The target is the HTH-type transcriptional regulator YqaF, from Bacillota: MNHKWLENIRKEKNMTHEAVAVQSKITRHYYTMIENGNRRPSVDVAKRIAAVLGFDWTLFFEQNSNESLQRKV

The starting design is a 93-residue minibinder: SKEEVAKRLKKLIREVVKEGSPKLKKEGKIVVETIDTAVKESPDMSELEVVKEIIKLMKFIASLKGFSPKDLALIKKIIEKLIEIAKEVKASQ

This is the structural model for those sequences.
Amino acid sequence: MNHKWLENIRKEKNMTHEAVAVQSKITRHYYTMIENGNRRPSVDVAKRIAAVLGFDWTLFFEQNSNESLQRKV
Amino acid sequence: SKEEVAKRLKKLIREVVKEGSPKLKKEGKIVVETIDTAVKESPDMSELEVVKEIIKLMKFIASLKGFSPKDLALIKKIIEKLIEIAKEVKASQ
Repeated sequence: MNHKWLENIRKEKNMTHEAVAVQSKITRHYYTMIENGNRRPSVDVAKRIAAVLGFDWTLFFEQNSNESLQRKV
Repeated sequence: SKEEVAKRLKKLIREVVKEGSPKLKKEGKIVVETIDTAVKESPDMSELEVVKEIIKLMKFIASLKGFSPKDLALIKKIIEKLIEIAKEVKASQ
């Protein structure tokens, strides 16, 4: 599942994957994996992306805090 | 190892951008930090994939506005040397 919220924020800023990746100092491949939900960023990378796009970096880890309350099978 | 390849890539970038404009030096610092993050955060990327991603990054930087012909020549030199490193890494695969 992709991070639709992240895609929406990026598109509202009219930025490409490449532009976000370069400004976040990560590879384009890594950014694309993050946005598509294939990879969770580290806290450091999450803070970089959030600073570039202007949101709270903790959104990467909340998964609507309810997900952390959901029991693992 | 990816750490050894990363060290070579960073040394190359730093050495060549020293001759460039302030703009190129700024982009060089971004590339160096991108290399570090790729090693730390992308365990699934091979040494070759890291080098290939940095080549793509350098080509993207070359497409940006504001570089002099000298800066573009320096970027081309970096790309050529990165391609040589990619060939060496592939051969040692």

The site on the target centres on the loop K25, I26 and T27 and the helical R28, H29 and Y30 that follow. E18, A19 and V22 form one flank, and R39, S42, D44, V45 and R48 the other. The binder meets this surface with helix 2, helix 3 and the loop between them.

Every structure and every effect on binding here is computed rather than measured. Each mutant is made from the best design so far, called the template, and compared with it.

What happens with I30V and E41K, both in the binder's helix 2? Predicted affinity falls. In the template, I30 rests against target K25, while E41 hydrogen bonds to target Y30 and S42 and makes a backbone hydrogen bond with R39. Lysine cannot accept hydrogen bonds as glutamate does, a plausible cause, but the mutant has no reliable pose and the shorter valine may contribute.

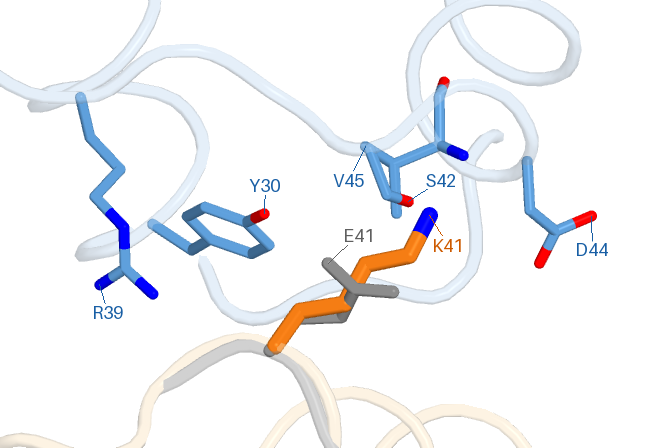
E41K laid onto the template's pose near target Y30, R39, S42, D44 and V45, with the old side chain gray, the new one orange and target residues blue. Dashes in these pictures mark polar contacts in a single prediction; only those that persist from model to model count as bonds in the text.

How do the neighbouring changes E33Q and T34I fare? Together they are predicted to be damaging. Binder E33 forms a salt bridge with target K25, and T34 lies against target K25, I26 and T27. Glutamine gives up the charge and isoleucine adds bulk beside the loop, either of which could explain why the mutant cannot be placed with confidence.

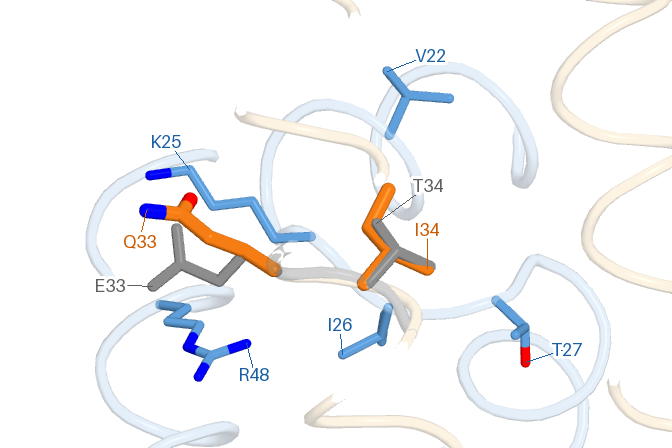
T34I and E33Q on the template's pose, with target V22, K25, I26, T27 and R48.

What about E41D with E53K? Modelled binding weakens, and the pose becomes uncertain. Aspartate keeps the charge of E41 but may be too short to reach target Y30 and S42. E53, in helix 3, sits against target T27 and H29, where a lysine might be repelled by neighbouring R28.

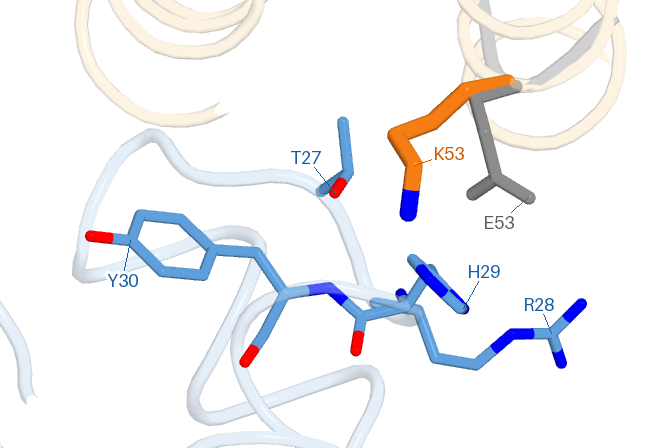
E53K on the template's pose, with target T27, R28, H29 and Y30.

What does L57P do on its own? It lowers predicted affinity. Binder L57 only grazes target V22, so little direct contact is at stake, yet no convincing complex emerges. Proline lacks the backbone NH that a helix needs for hydrogen bonding, and probably distorts helix 3.

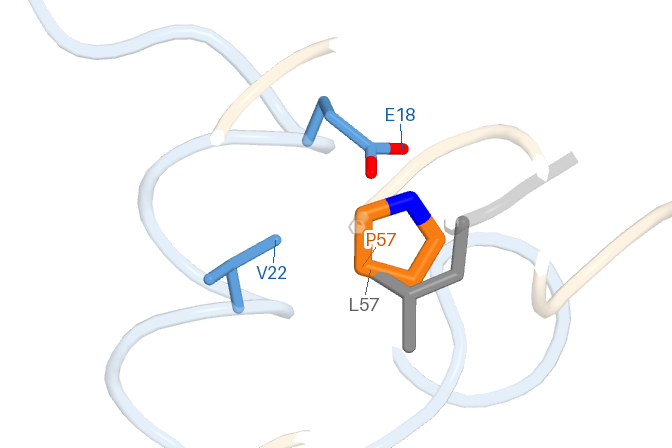
L57P with target E18 and V22.

How does helix 2 respond to T37M and E41F? The pair is predicted to be damaging. T37 hydrogen bonds to target R48, and E41 to target Y30 and S42. Two hydrophobic side chains are poor substitutes for those polar groups, which may be why the binder finds no dependable position.

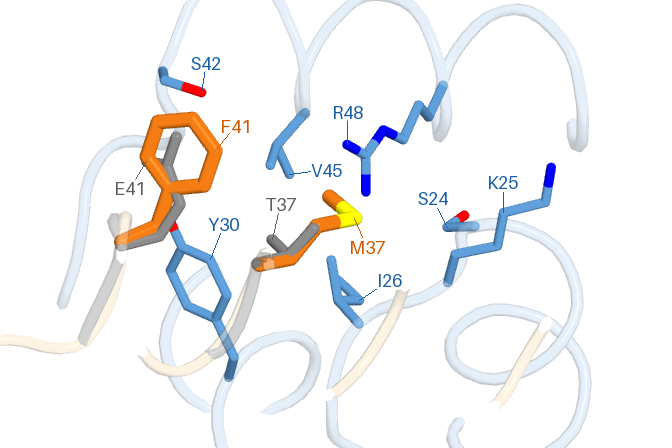
E41F and T37M on the template's pose, with target S24, K25, I26, Y30, S42, V45 and R48.

And E33W together with F60R? Computed affinity drops, with no trustworthy pose. Tryptophan cannot keep the salt bridge from E33 to target K25. F60, in helix 3, covers target E18 and V22, and although arginine could in principle pair with E18, any such benefit appears insufficient here.

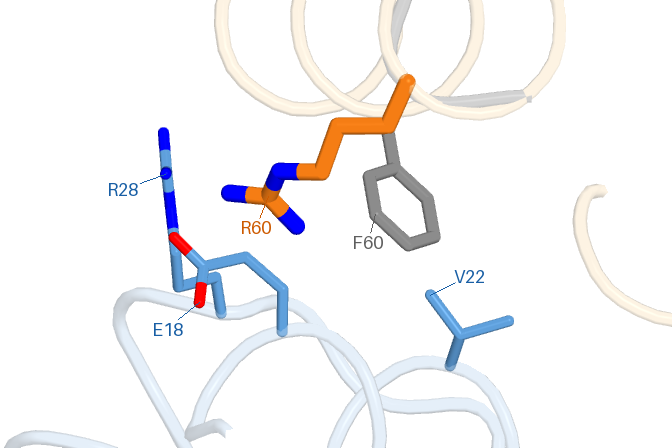
F60R on the template's pose, with target E18, V22 and R28.

What comes of S42E, in the binder's connecting loop? Predicted affinity rises sharply, and this mutant becomes the template. The serine only brushes target Y30 and R39, whereas glutamate hydrogen bonds to target T27 and lies against Y30. Its longer reach seems to give the loop a new anchor, outweighing the contact that binder E41 loses with target V45.

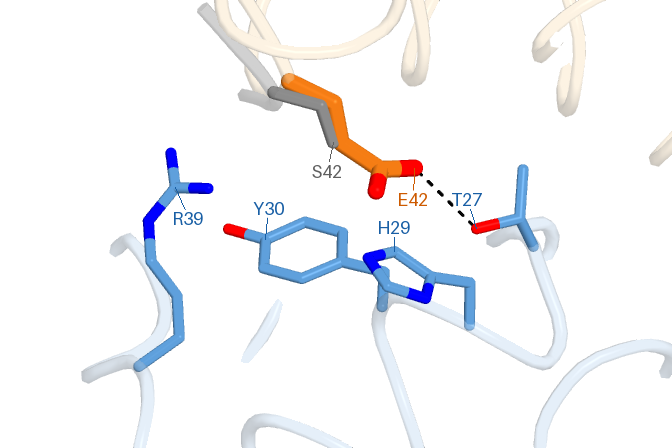
S42E with target T27, H29, Y30 and R39.

Where do E27N and V50L lead? They are predicted to be advantageous, and both are carried forward. Neither position 27 in helix 2 nor position 50 in helix 3 touches the target consistently, before or after. The contacts do not explain the gain, and neither change can be credited alone.

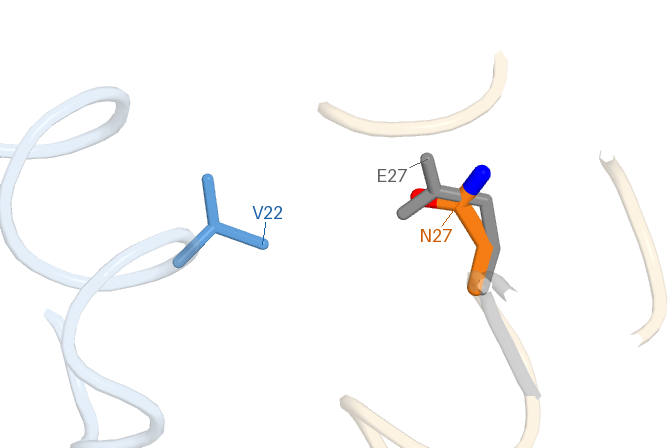
E27N with target V22.

What is the effect of T34Y with F60M? Predicted affinity falls steeply, and the pose is unreliable. Tyrosine is probably too large for the place T34 occupies against target K25, I26 and T27. Methionine also removes the ring of F60, which in this template lies over target E18, A19 and V22.

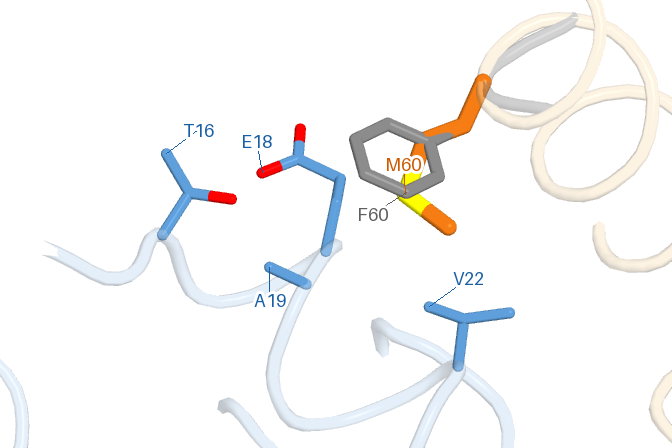
F60M on the template's pose, with target T16, E18, A19 and V22.

How about D44Y and F60H? This mutant is predicted to bind far more weakly. Tyrosine removes the charge that binder D44 uses to pair with target R39, while histidine offers a smaller, more polar ring to target E18, A19 and V22. Either could matter, and there is no credible bound structure to inspect.

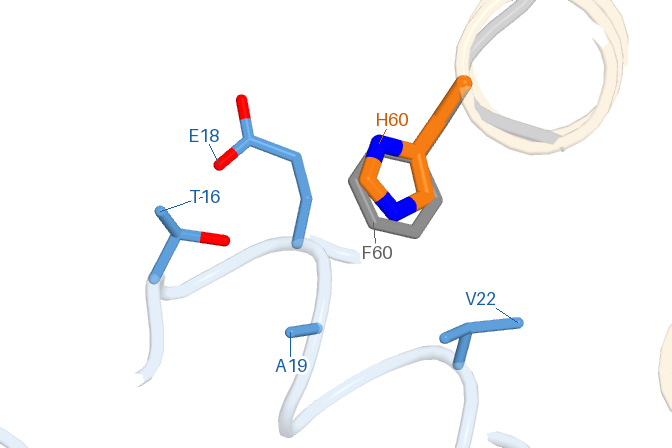
F60H on the template's pose, with target T16, E18, A19 and V22.

What if E33K is combined with E41F? The combination is predicted to be severely damaging. A lysine at 33 would face target K25 with like charge in place of a salt bridge, and phenylalanine at 41 cannot hydrogen bond to target Y30 or S42. Helix 2 presumably loses its hold in both places, leaving its position unresolved.

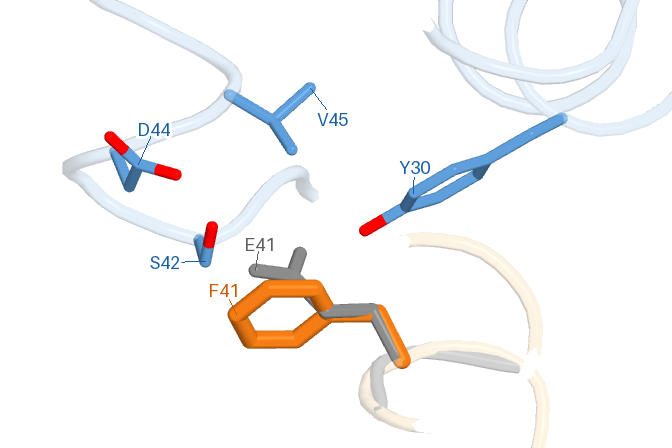
E41F on the template's pose, with target Y30, S42, D44 and V45.

How does helix 3 take L57A and F60Q? Predicted affinity rises, so both changes join the template. L57 has come to rest against target V22, which alanine only skims, and glutamine keeps the contacts of F60 with target E18, A19 and V22. Elsewhere, binder I61 now meets V22, and binder E53 gains contact with target H29 and a hydrogen bond to the R28 backbone. The salt bridge from binder D44 to target R39 disappears. Slimmer side chains may let the helix settle closer, though neither change is tested alone.

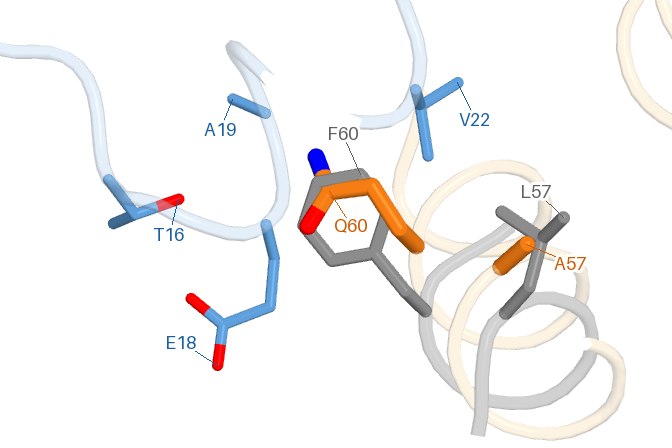
F60Q and L57A with target T16, E18, A19 and V22.

What follows from N27L and Q60Y? They are predicted to be tolerated, with no clear gain, and the template stays. Binder position 27 still has no lasting contact with the target. Tyrosine covers target E18, A19 and V22 as glutamine does, although binder I61 loses touch with V22. This patch seems to accept either an amide or an aromatic ring.

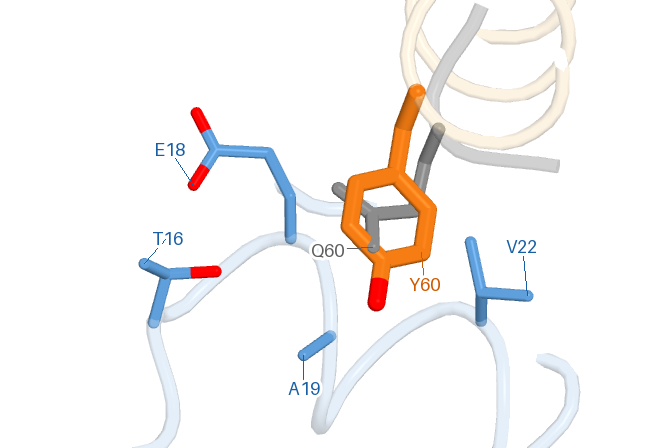
Q60Y with target T16, E18, A19 and V22.

What does T34E do by itself? It causes a large fall in predicted affinity and leaves the pose in doubt. Threonine fits against target K25, I26 and T27. An acid might look attractive so near a lysine, but the result suggests that a compact fit against this loop matters more than complementary charge.

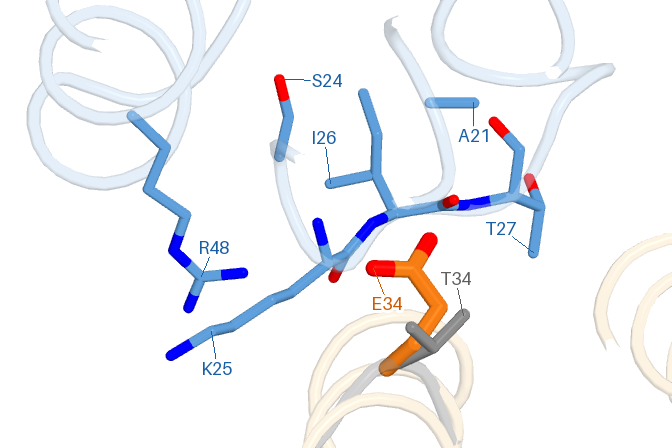
T34E on the template's pose, with target A21, S24, K25, I26, T27 and R48.

How do I30A and E41P turn out? Modelled binding is much weaker, with no settled pose. I30 now touches both target V22 and K25, which alanine may be too short to reach. Proline removes the side-chain hydrogen bonds of E41 and could disturb its backbone bond with target R39.

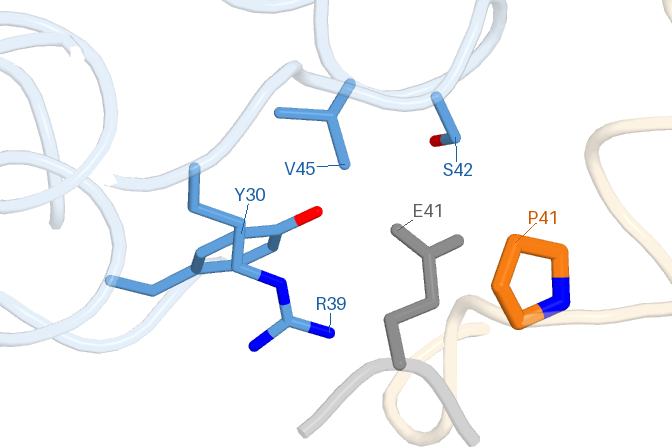
E41P with target Y30, R39, S42 and V45.

What about E41Y alongside E42W? Predicted affinity plunges. The template's two glutamates hydrogen bond to target Y30, S42 and T27 between them, and both lean on Y30. Aromatic rings might conceivably stack on that tyrosine, but no reliable arrangement appears, suggesting that bulk cannot replace the polar network.

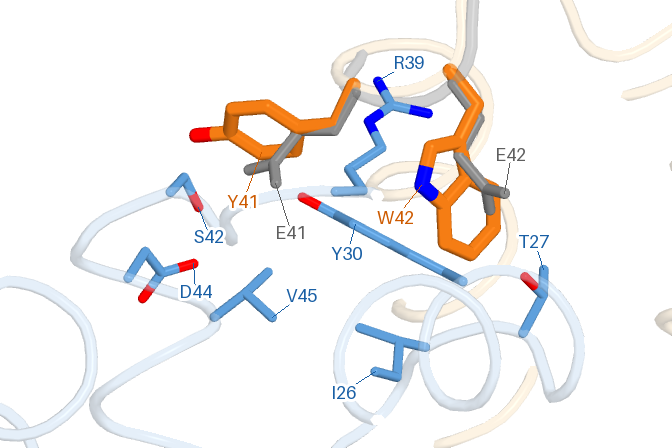
E41Y and E42W on the template's pose, with target I26, T27, Y30, R39, S42, D44 and V45.

What happens with M58F in helix 3? Predicted affinity is essentially unchanged, and the change is not kept. Neither methionine nor phenylalanine makes steady contact with the target, so this exchange of hydrophobic side chains probably leaves the interface alone.

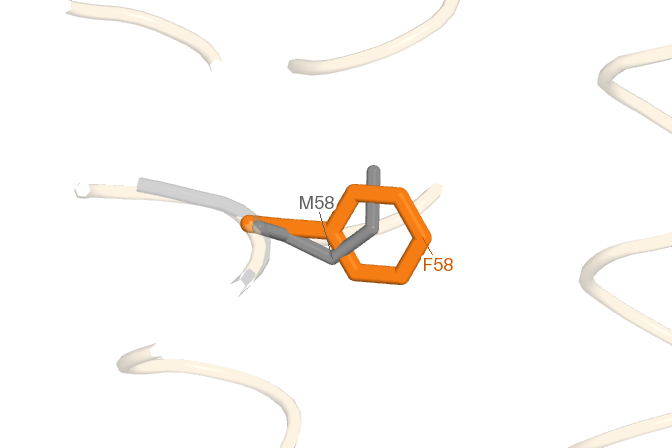
M58F, with no target residue close enough to be drawn.

How does the binder fare with E41G and E42P? These changes are predicted to be highly damaging, and the complex is poorly defined. They strip away the side chains that bond to target Y30, S42 and T27. A flexible glycine beside a rigid proline may also reshape the turn out of helix 2.

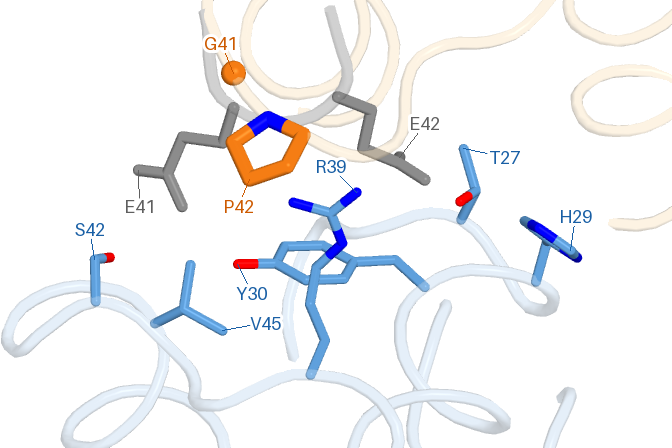
E42P and E41G with target T27, H29, Y30, R39, S42 and V45.

What do T34W and A38H bring? Expected affinity falls a long way. Binder T34 is already against the target's K25 to T27 loop, and A38, a helical turn along, just reaches T27. Large rings at these positions probably crowd the loop, which would account for the lack of a convincing pose.

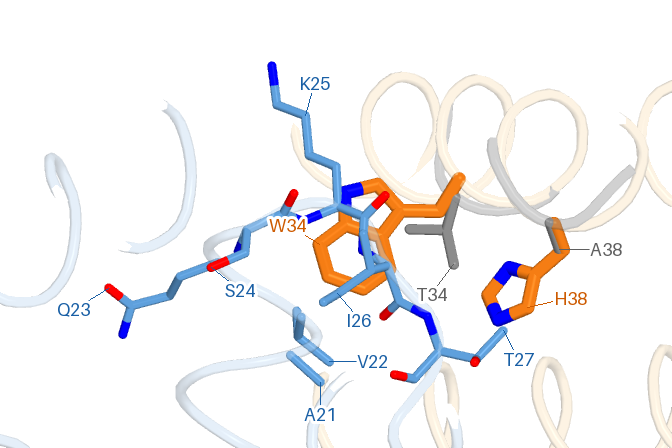
T34W and A38H on the template's pose, with target A21, V22, Q23, S24, K25, I26 and T27.

The best design carries E27N, S42E, V50L, L57A and F60Q, and is predicted to bind far better than the start: SKEEVAKRLKKLIREVVKEGSPKLKKNGKIVVETIDTAVKEEPDMSELELVKEIIKAMKQIASLKGFSPKDLALIKKIIEKLIEIAKEVKASQ

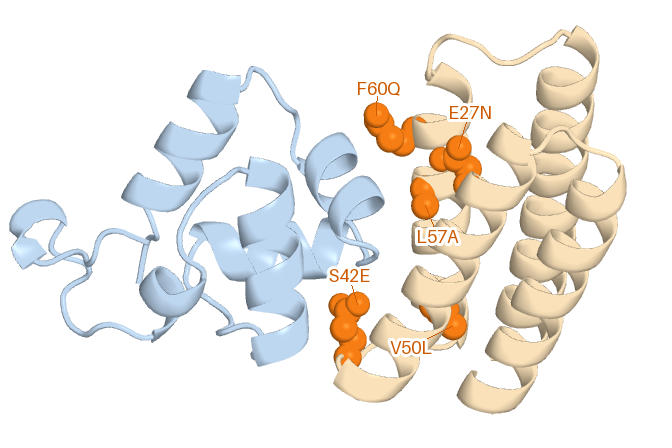
The whole final complex, with the target pale blue, the binder pale orange and the side chains that differ from the start as orange spheres.

For this target, the predictions favor a binder with glutamates at 41 and 42, hydrogen bonding to target Y30, S42 and T27. E42 is the one gain traced to a single change. Every mutant that replaces E41 fares worse, though each also carries another change. Along helix 2, they favor a compact threonine at 34 against the target loop and, on the evidence of paired changes, keeping a hydrophobic I30 on target V22 and K25, an acidic E33 opposite K25 and a hydrogen-bonding T37 at R48.

On the other side, binder M45 and E53 lie against target T27 and H29, while Q60 and I61 cover the patch around target V22. Here the predictions favor a small alanine at 57 together with glutamine at 60, where tyrosine also appears acceptable. They argue against proline in the contacting helices, larger side chains at 34, and trading the interface glutamates for basic or aromatic residues.